# A minibinder against a GreA/GreB C-terminal domain protein

The starting design is a 93-residue minibinder that lays the face of a β-sheet against its target, a transcription elongation factor GreA/GreB C-terminal domain-containing protein from Rhodobacterales. All structures and binding effects described here are computed, and none has been measured.

Target sequence: MPTVNPAPQKHAATPPVTRRARLAIAEDQLDALEALATGFARRNPALSDLLLSTLTRARIVPPQRMPADVIQLGRPLRYRDTTDGSEKTVTLVLPEQADIALGRVSVMTPIGVALLGMPAGARAKWTTRSGEKRQLEVLEVLVADPATEP

Starting design: MYIELEIIRNGKVYEAHAQYDEDTKRFRAYTEDEDGSGSLYLKKENGKWKPVGLSESLKDKLDRYIAIVEKYADKLDEEALKEIIKEFIEVLQ

The target offers two helical stretches: an acidic one bearing Glu27, Asp31 and Glu34, and another that runs from Asp49 to Arg57 and leads into a strand containing Arg59 and Ile60. Its Arg19, Arg20 and Arg22 form a basic patch.

The binder meets that patch with Glu4, Glu15, Glu32 and Ser37. On its second strand, His17 and Gln19 hydrogen-bond to the target's backbone, while Asp21 lies near the similarly charged target Glu27. On its third, Arg26 forms salt bridges with target Asp31 and Glu34, and Arg28 and Tyr30 cover target Thr56, Arg57 and Ile60. The fourth strand sets Ser39 against target Thr56 and Tyr41 against target Glu34.

Each mutant is made from the best design so far and compared with it.

## E4D

Glu4, on the binder's first strand, forms a salt bridge with target Arg22. E4D keeps the charge and shortens the side chain by one methylene group.

Predicted binding is essentially unchanged, and the starting design stays in place. Asp4 still pairs with target Arg22, which suggests that the long, flexible arginine can accommodate either acid.

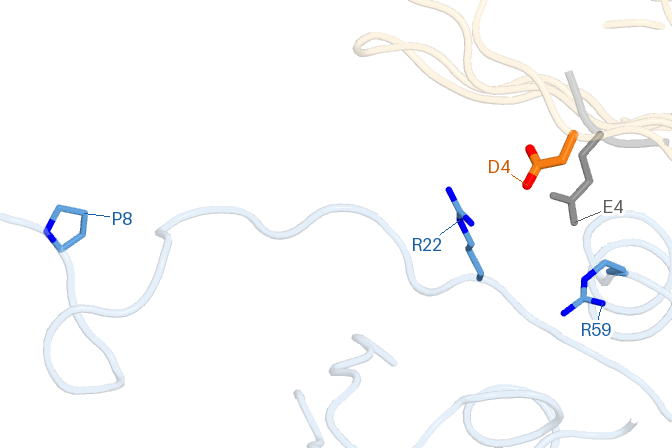
The E4D edit, with the old side chain in gray, the new one in orange, and target Pro8, Arg22 and Arg59 in blue. These views use one predicted model apiece and draw its polar contacts as dashes; the text counts only contacts that most of the models share.

## L54I

Leu54 lies on the binder's fifth strand and makes no consistent contact with the target. L54I moves the branch of this hydrophobic side chain closer to the backbone.

Computed binding goes up sharply, and the mutant becomes the best design so far. Ile54 only grazes target Asp49 and Leu52, but the binder settles differently: its Tyr2 now rests on target Arg22, its Ser39 on target Leu52, and its Tyr41 on target Leu55. The benefit is probably indirect. β-branched residues suit strands, and isoleucine may adjust how the sheet presents its other side chains.

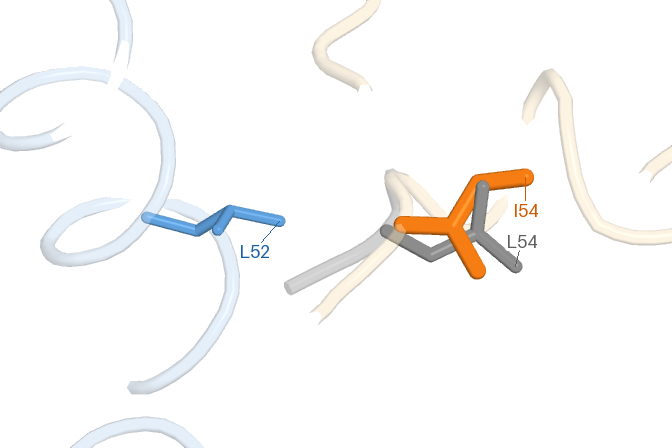
L54I beside target Leu52, with the old binder superimposed on the new pose.

## S55E

Ser55, in the binder loop just after the fifth strand, lightly brushes target Asp49 and Leu52. S55E puts a longer, negatively charged side chain there.

The mutant is predicted to bind far more weakly, so serine stays. Glu55 makes only a glancing contact with target Ser53. As the binder moves, its Tyr41 gains target Thr56, but both Ser39 and Tyr41 lose target Leu52, and Tyr2 leaves target Arg22. Glutamate may be too large for this spot, or may be repelled by target Asp49.

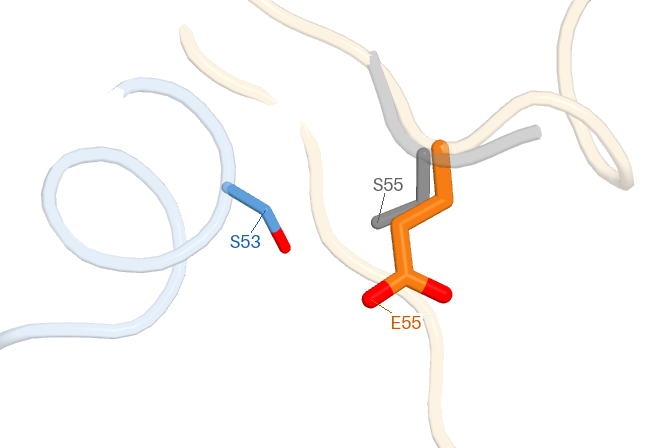
S55E and target Ser53, with the old binder overlaid on the new pose.

## Y30F

On the binder's third strand, Tyr30 lies against target Arg57. Y30F removes the hydroxyl group and leaves the aromatic ring.

This is a much poorer predicted binder, and the edit is dropped. Phe30 still meets target Arg57, but the binder is repositioned. Its Arg28 loses a hydrogen bond to the backbone of target Ala58, and its Ser39 leaves target Leu52. Binder Tyr2 trades target Arg22 for Arg59, and binder Glu32 gains a salt bridge with target Arg20. The hydroxyl may help set the sheet's position, although the contacts of residue 30 itself do not explain the loss.

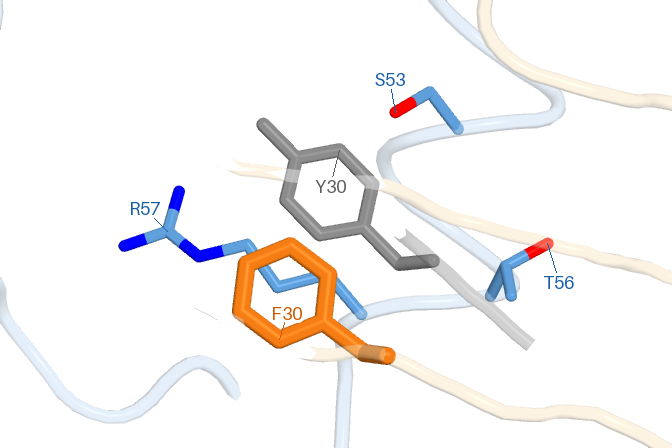
Y30F with target Ser53, Thr56 and Arg57.

## Y41R

Tyr41, on the binder's fourth strand, spans both helical stretches, hydrogen-bonding to target Glu34 and resting against Glu34, Leu52 and Leu55. Y41R exchanges its ring for a flexible, positively charged chain.

The calculation strongly disfavors the mutant, and tyrosine is retained. No reliable placement of the binder emerges, so new contacts cannot be assigned. Arginine could in principle pair with target Glu34, but it is probably a poor substitute for a broad ring over the leucines.

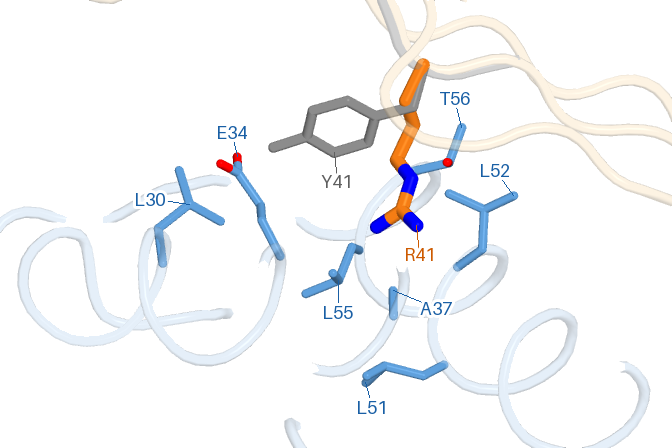
Y41R, with the mutant placed on the earlier design's pose, among target Leu30, Glu34, Ala37, Leu51, Leu52, Leu55 and Thr56.

## R26Y

Arg26, on the binder's third strand, lies along target Leu30 and Glu34 and forms salt bridges with target Asp31 and Glu34. R26Y substitutes a neutral aromatic residue.

Computed binding goes down steeply, and the edit is not kept. The modelled complex is too uncertain to show what Tyr26 touches. Loss of charge is the likely cause, since tyrosine might cover a leucine but cannot form ion pairs with the acidic helix.

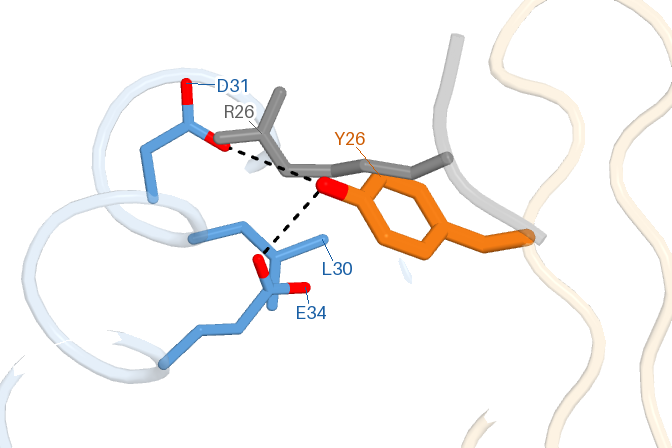
R26Y with target Leu30, Asp31 and Glu34.

## I8E

Ile8 sits on the binder's first strand, with no lasting contact to the target. I8E replaces a hydrophobic side chain with an acid.

The calculation shows no real preference, so isoleucine remains. Glu8 finds no regular partner on the target either, and the position appears to lie outside the working interface.

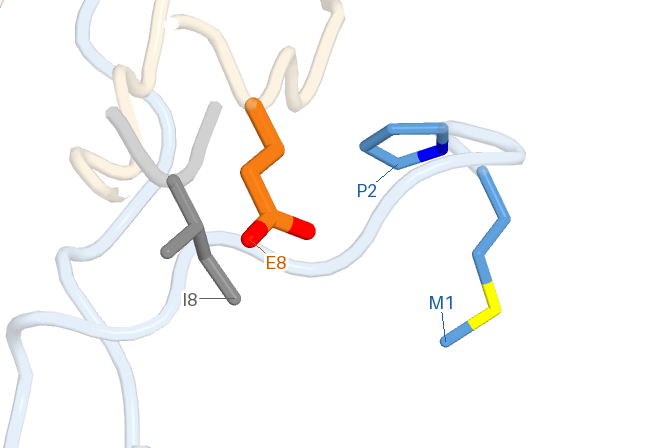
I8E shown with target Met1 and Pro2.

## D21T

In the best design so far, Asp21 on the binder's second strand just reaches target Ile60. D21T removes its charge and introduces a β-branch.

Predicted binding is much weaker, and aspartate is kept. Thr21 has no persistent target contact, and the binder sits differently. Its Tyr2 moves from target Arg22 to Arg59, its Gln19 meets target Ile60, and its Tyr30 hydrogen-bonds to target Arg20. Meanwhile, binder Arg28 loses its bond to the backbone of target Ala58, and binder Ser39 loses target Leu52. These losses echo Y30F and may reflect a less suitable pose, but the faint contact of Asp21 does not explain why it matters.

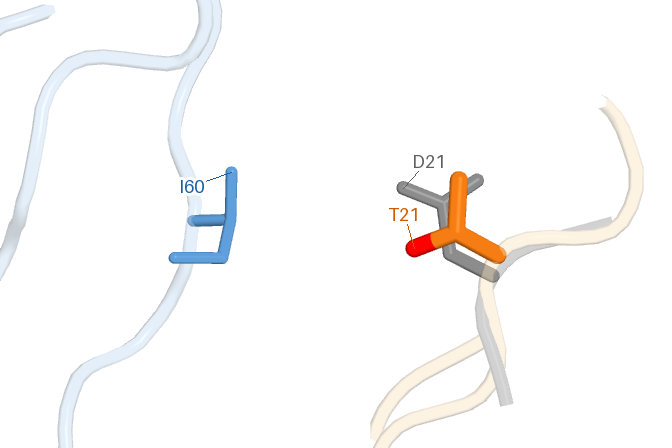
D21T and target Ile60.

## S39Y

Ser39, on the binder's fourth strand, touches target Leu52 and Thr56. S39Y keeps a hydroxyl group but mounts it on a large ring.

The mutant is predicted to bind more tightly, and S39Y joins L54I in the best design so far. Tyr39 lies along target Asp49, Leu52, Ser53 and Thr56 and hydrogen-bonds to Asp49. In the adjusted pose, target Arg20 gains a hydrogen bond from binder Tyr30 and a salt bridge with binder Glu32. Binder Tyr2 switches from target Arg22 to Arg59, and binder Tyr41 gives up target Leu55. A reasonable inference is that a side chain longer than serine covers more of the helix.

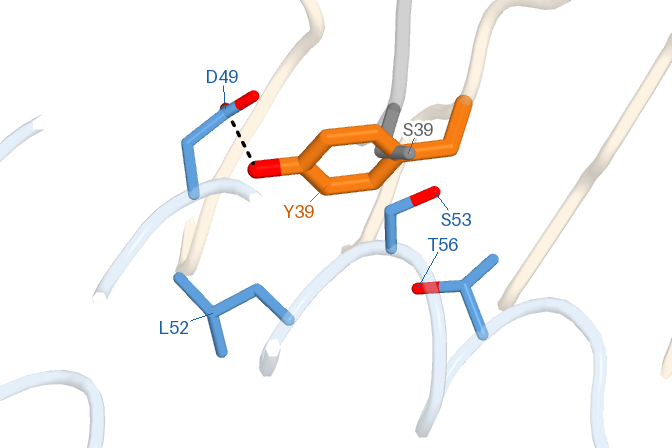
S39Y with target Asp49, Leu52, Ser53 and Thr56.

## R28P

From the binder's third strand, Arg28 hydrogen-bonds to the backbone of target Leu55 and Ala58 and leans on target Thr56 and Ile60. R28P replaces it with proline.

Predicted binding is weaker, so arginine stays. Pro28 keeps only the contact with target Thr56. Binder Gln19 gains target Arg59 and Ile60, but binder Tyr41 loses target Leu52 and binder Val52 loses target Glu34. Proline cannot donate hydrogen bonds to the carbonyls at the end of the helix, and it also tends to disturb a β-strand. Either effect could account for the decline.

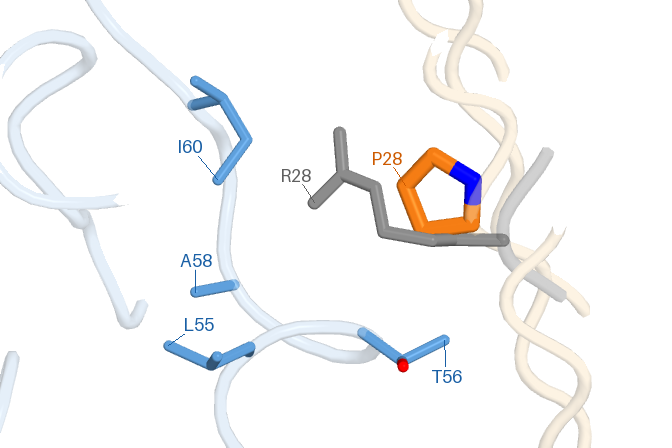
R28P with target Leu55, Thr56, Ala58 and Ile60.

## G53Y

Gly53, on the binder's fifth strand, makes marginal contact with target Leu52. G53Y adds a bulky side chain where there was none.

Computed binding stays about level, and the edit is not carried forward. Tyr53 covers target Asp49, Leu52 and Ser53, which binder Tyr39 already reaches in the best design so far. As the binder shifts, Tyr39 loses its hydrogen bond to target Asp49 and picks up target Arg20 and Arg57, among other exchanges. The two tyrosines seem to compete for one surface, so gains and losses may cancel.

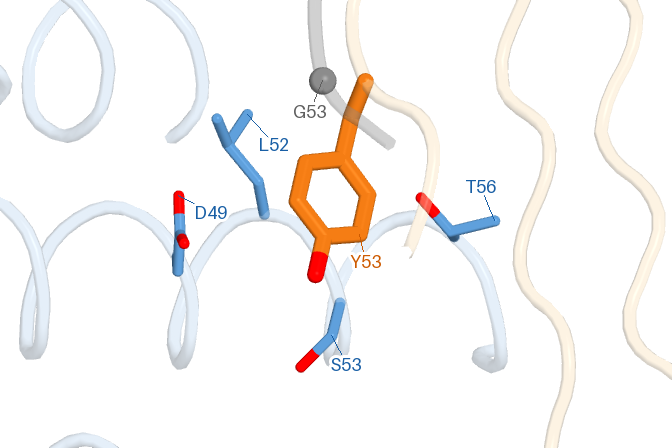
G53Y with target Asp49, Leu52, Ser53 and Thr56.

## H17E

His17, on the binder's second strand, now only skims target Arg57. H17E gives this position a negative charge.

The result is a better predicted binder, which becomes the best design so far. Glu17 forms a salt bridge with target Arg57, plausibly the source of the gain, although the pose also changes. Target Arg22 loses its salt bridge with binder Glu4 and instead meets binder Tyr2 and hydrogen-bonds to binder Gln19. The binder's Asp23 replaces its Asp21 as the acid close to target Glu27.

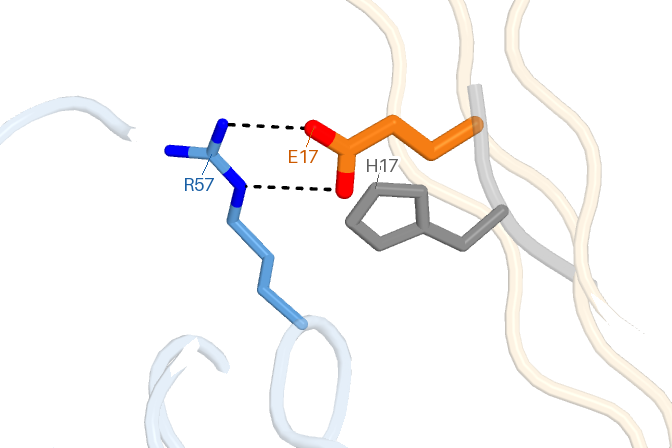
H17E and target Arg57.

## E17W

Binder Glu17 is paired with target Arg57. E17W replaces the acid with a large indole ring, a group that can stack against arginine.

This mutant is disfavored by the calculation, and glutamate is retained. Trp17 lies against target Arg22, and the bridge to Arg57 is gone. With the binder displaced, its Gln19 loses the hydrogen bond to target Arg22 and its Thr24 leaves target Glu27, though some contacts form elsewhere. Glutamate outranks both histidine and tryptophan, suggesting that charge pairing matters more here than a ring.

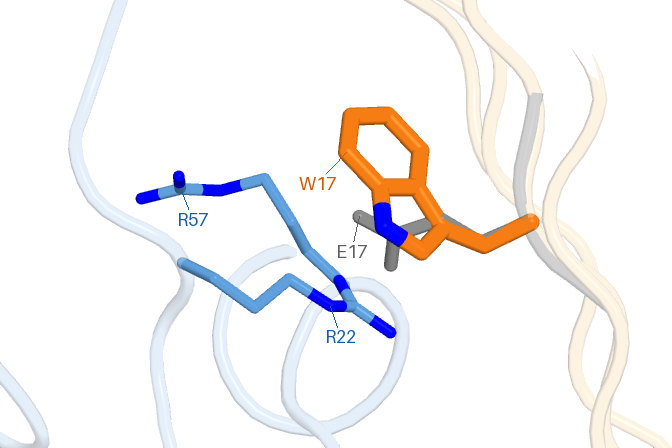
E17W with target Arg22 and Arg57, the old binder being superimposed on the new pose.

## E4M

By this stage, Glu4 on the binder's first strand has no regular partner on the target. E4M makes it neutral and hydrophobic.

Predicted binding hardly changes, and glutamate stays. The binder moves, but Met4 forms no dependable contact either. Together with E4D, this suggests a tolerant position.

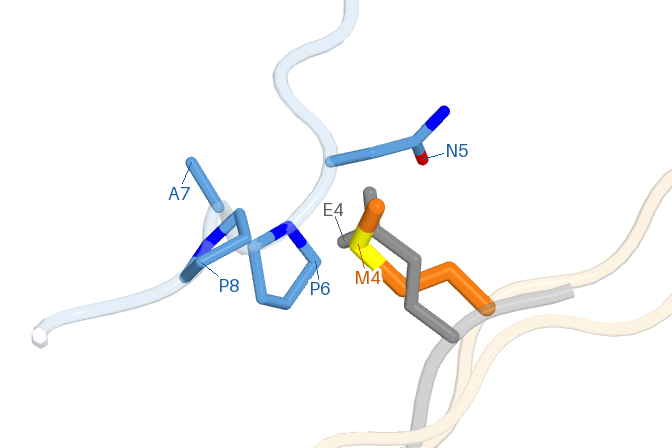
E4M shown with target Asn5, Pro6, Ala7 and Pro8.

## Y39N

Binder Tyr39 covers target Asp49, Leu52, Ser53 and Thr56, with a hydrogen bond to Asp49. Y39N puts a small amide on the fourth strand in its place.

The two designs are predicted to bind about equally well, so tyrosine remains. Asn39 loses target Asp49 but keeps Leu52, Ser53 and Thr56. Binder Tyr41 regains target Leu52, the backbone of binder Val52 hydrogen-bonds to target Thr38, and binder Asp23 is no longer close to target Glu27. These changes may compensate for the lost ring. Tyrosine and asparagine both reach target Ser53, which serine does not, so reach may count for more than aromaticity.

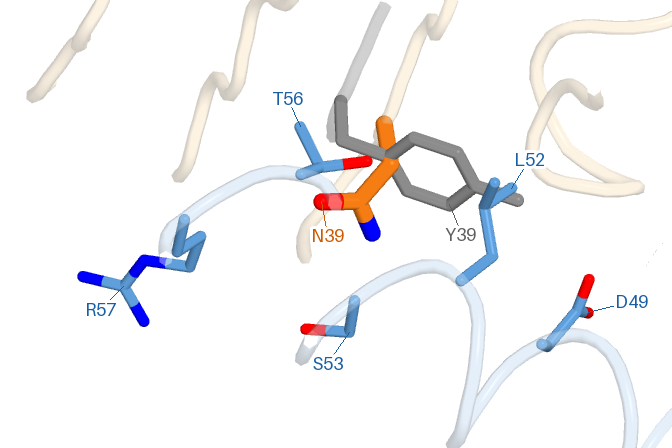
Y39N with target Asp49, Leu52, Ser53, Thr56 and Arg57.

## The final design and what the target asks of a binder

The best design of the series carries L54I, S39Y and H17E. It is predicted to bind far more tightly than the start, and its interface is modelled with confidence.

Final design: MYIELEIIRNGKVYEAEAQYDEDTKRFRAYTEDEDGSGYLYLKKENGKWKPVGISESLKDKLDRYIAIVEKYADKLDEEALKEIIKEFIEVLQ

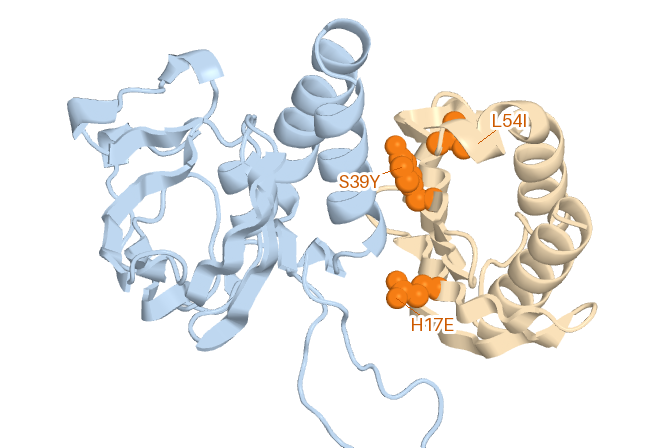
The whole final complex, with the target in pale blue, the binder in pale orange, and the side chains that differ from the start as orange spheres.

The predictions favor a sheet that matches the target's charges locally, with binder Arg26 facing target Asp31 and Glu34, and binder Glu17 facing target Arg57. Binder Arg28 and Gln19 supply hydrogen bonds to the backbone where the target's helix ends. Tyrosine is preferred to arginine at binder position 41, where it joins target Glu34 to a hydrophobic surface, and to phenylalanine at position 30, against target Arg57. At binder position 39, either tyrosine or asparagine serves along the helix.

The calculation also favors Ile54, Ser55 and Asp21 in the binder, though they make little direct contact, while positions 4 and 8 tolerate the edits tried and a tyrosine at 53 adds nothing evident. The predictions argue against removing the matched charges at binder positions 17 and 26, placing proline at 28, or putting glutamate at 55, close to target Asp49.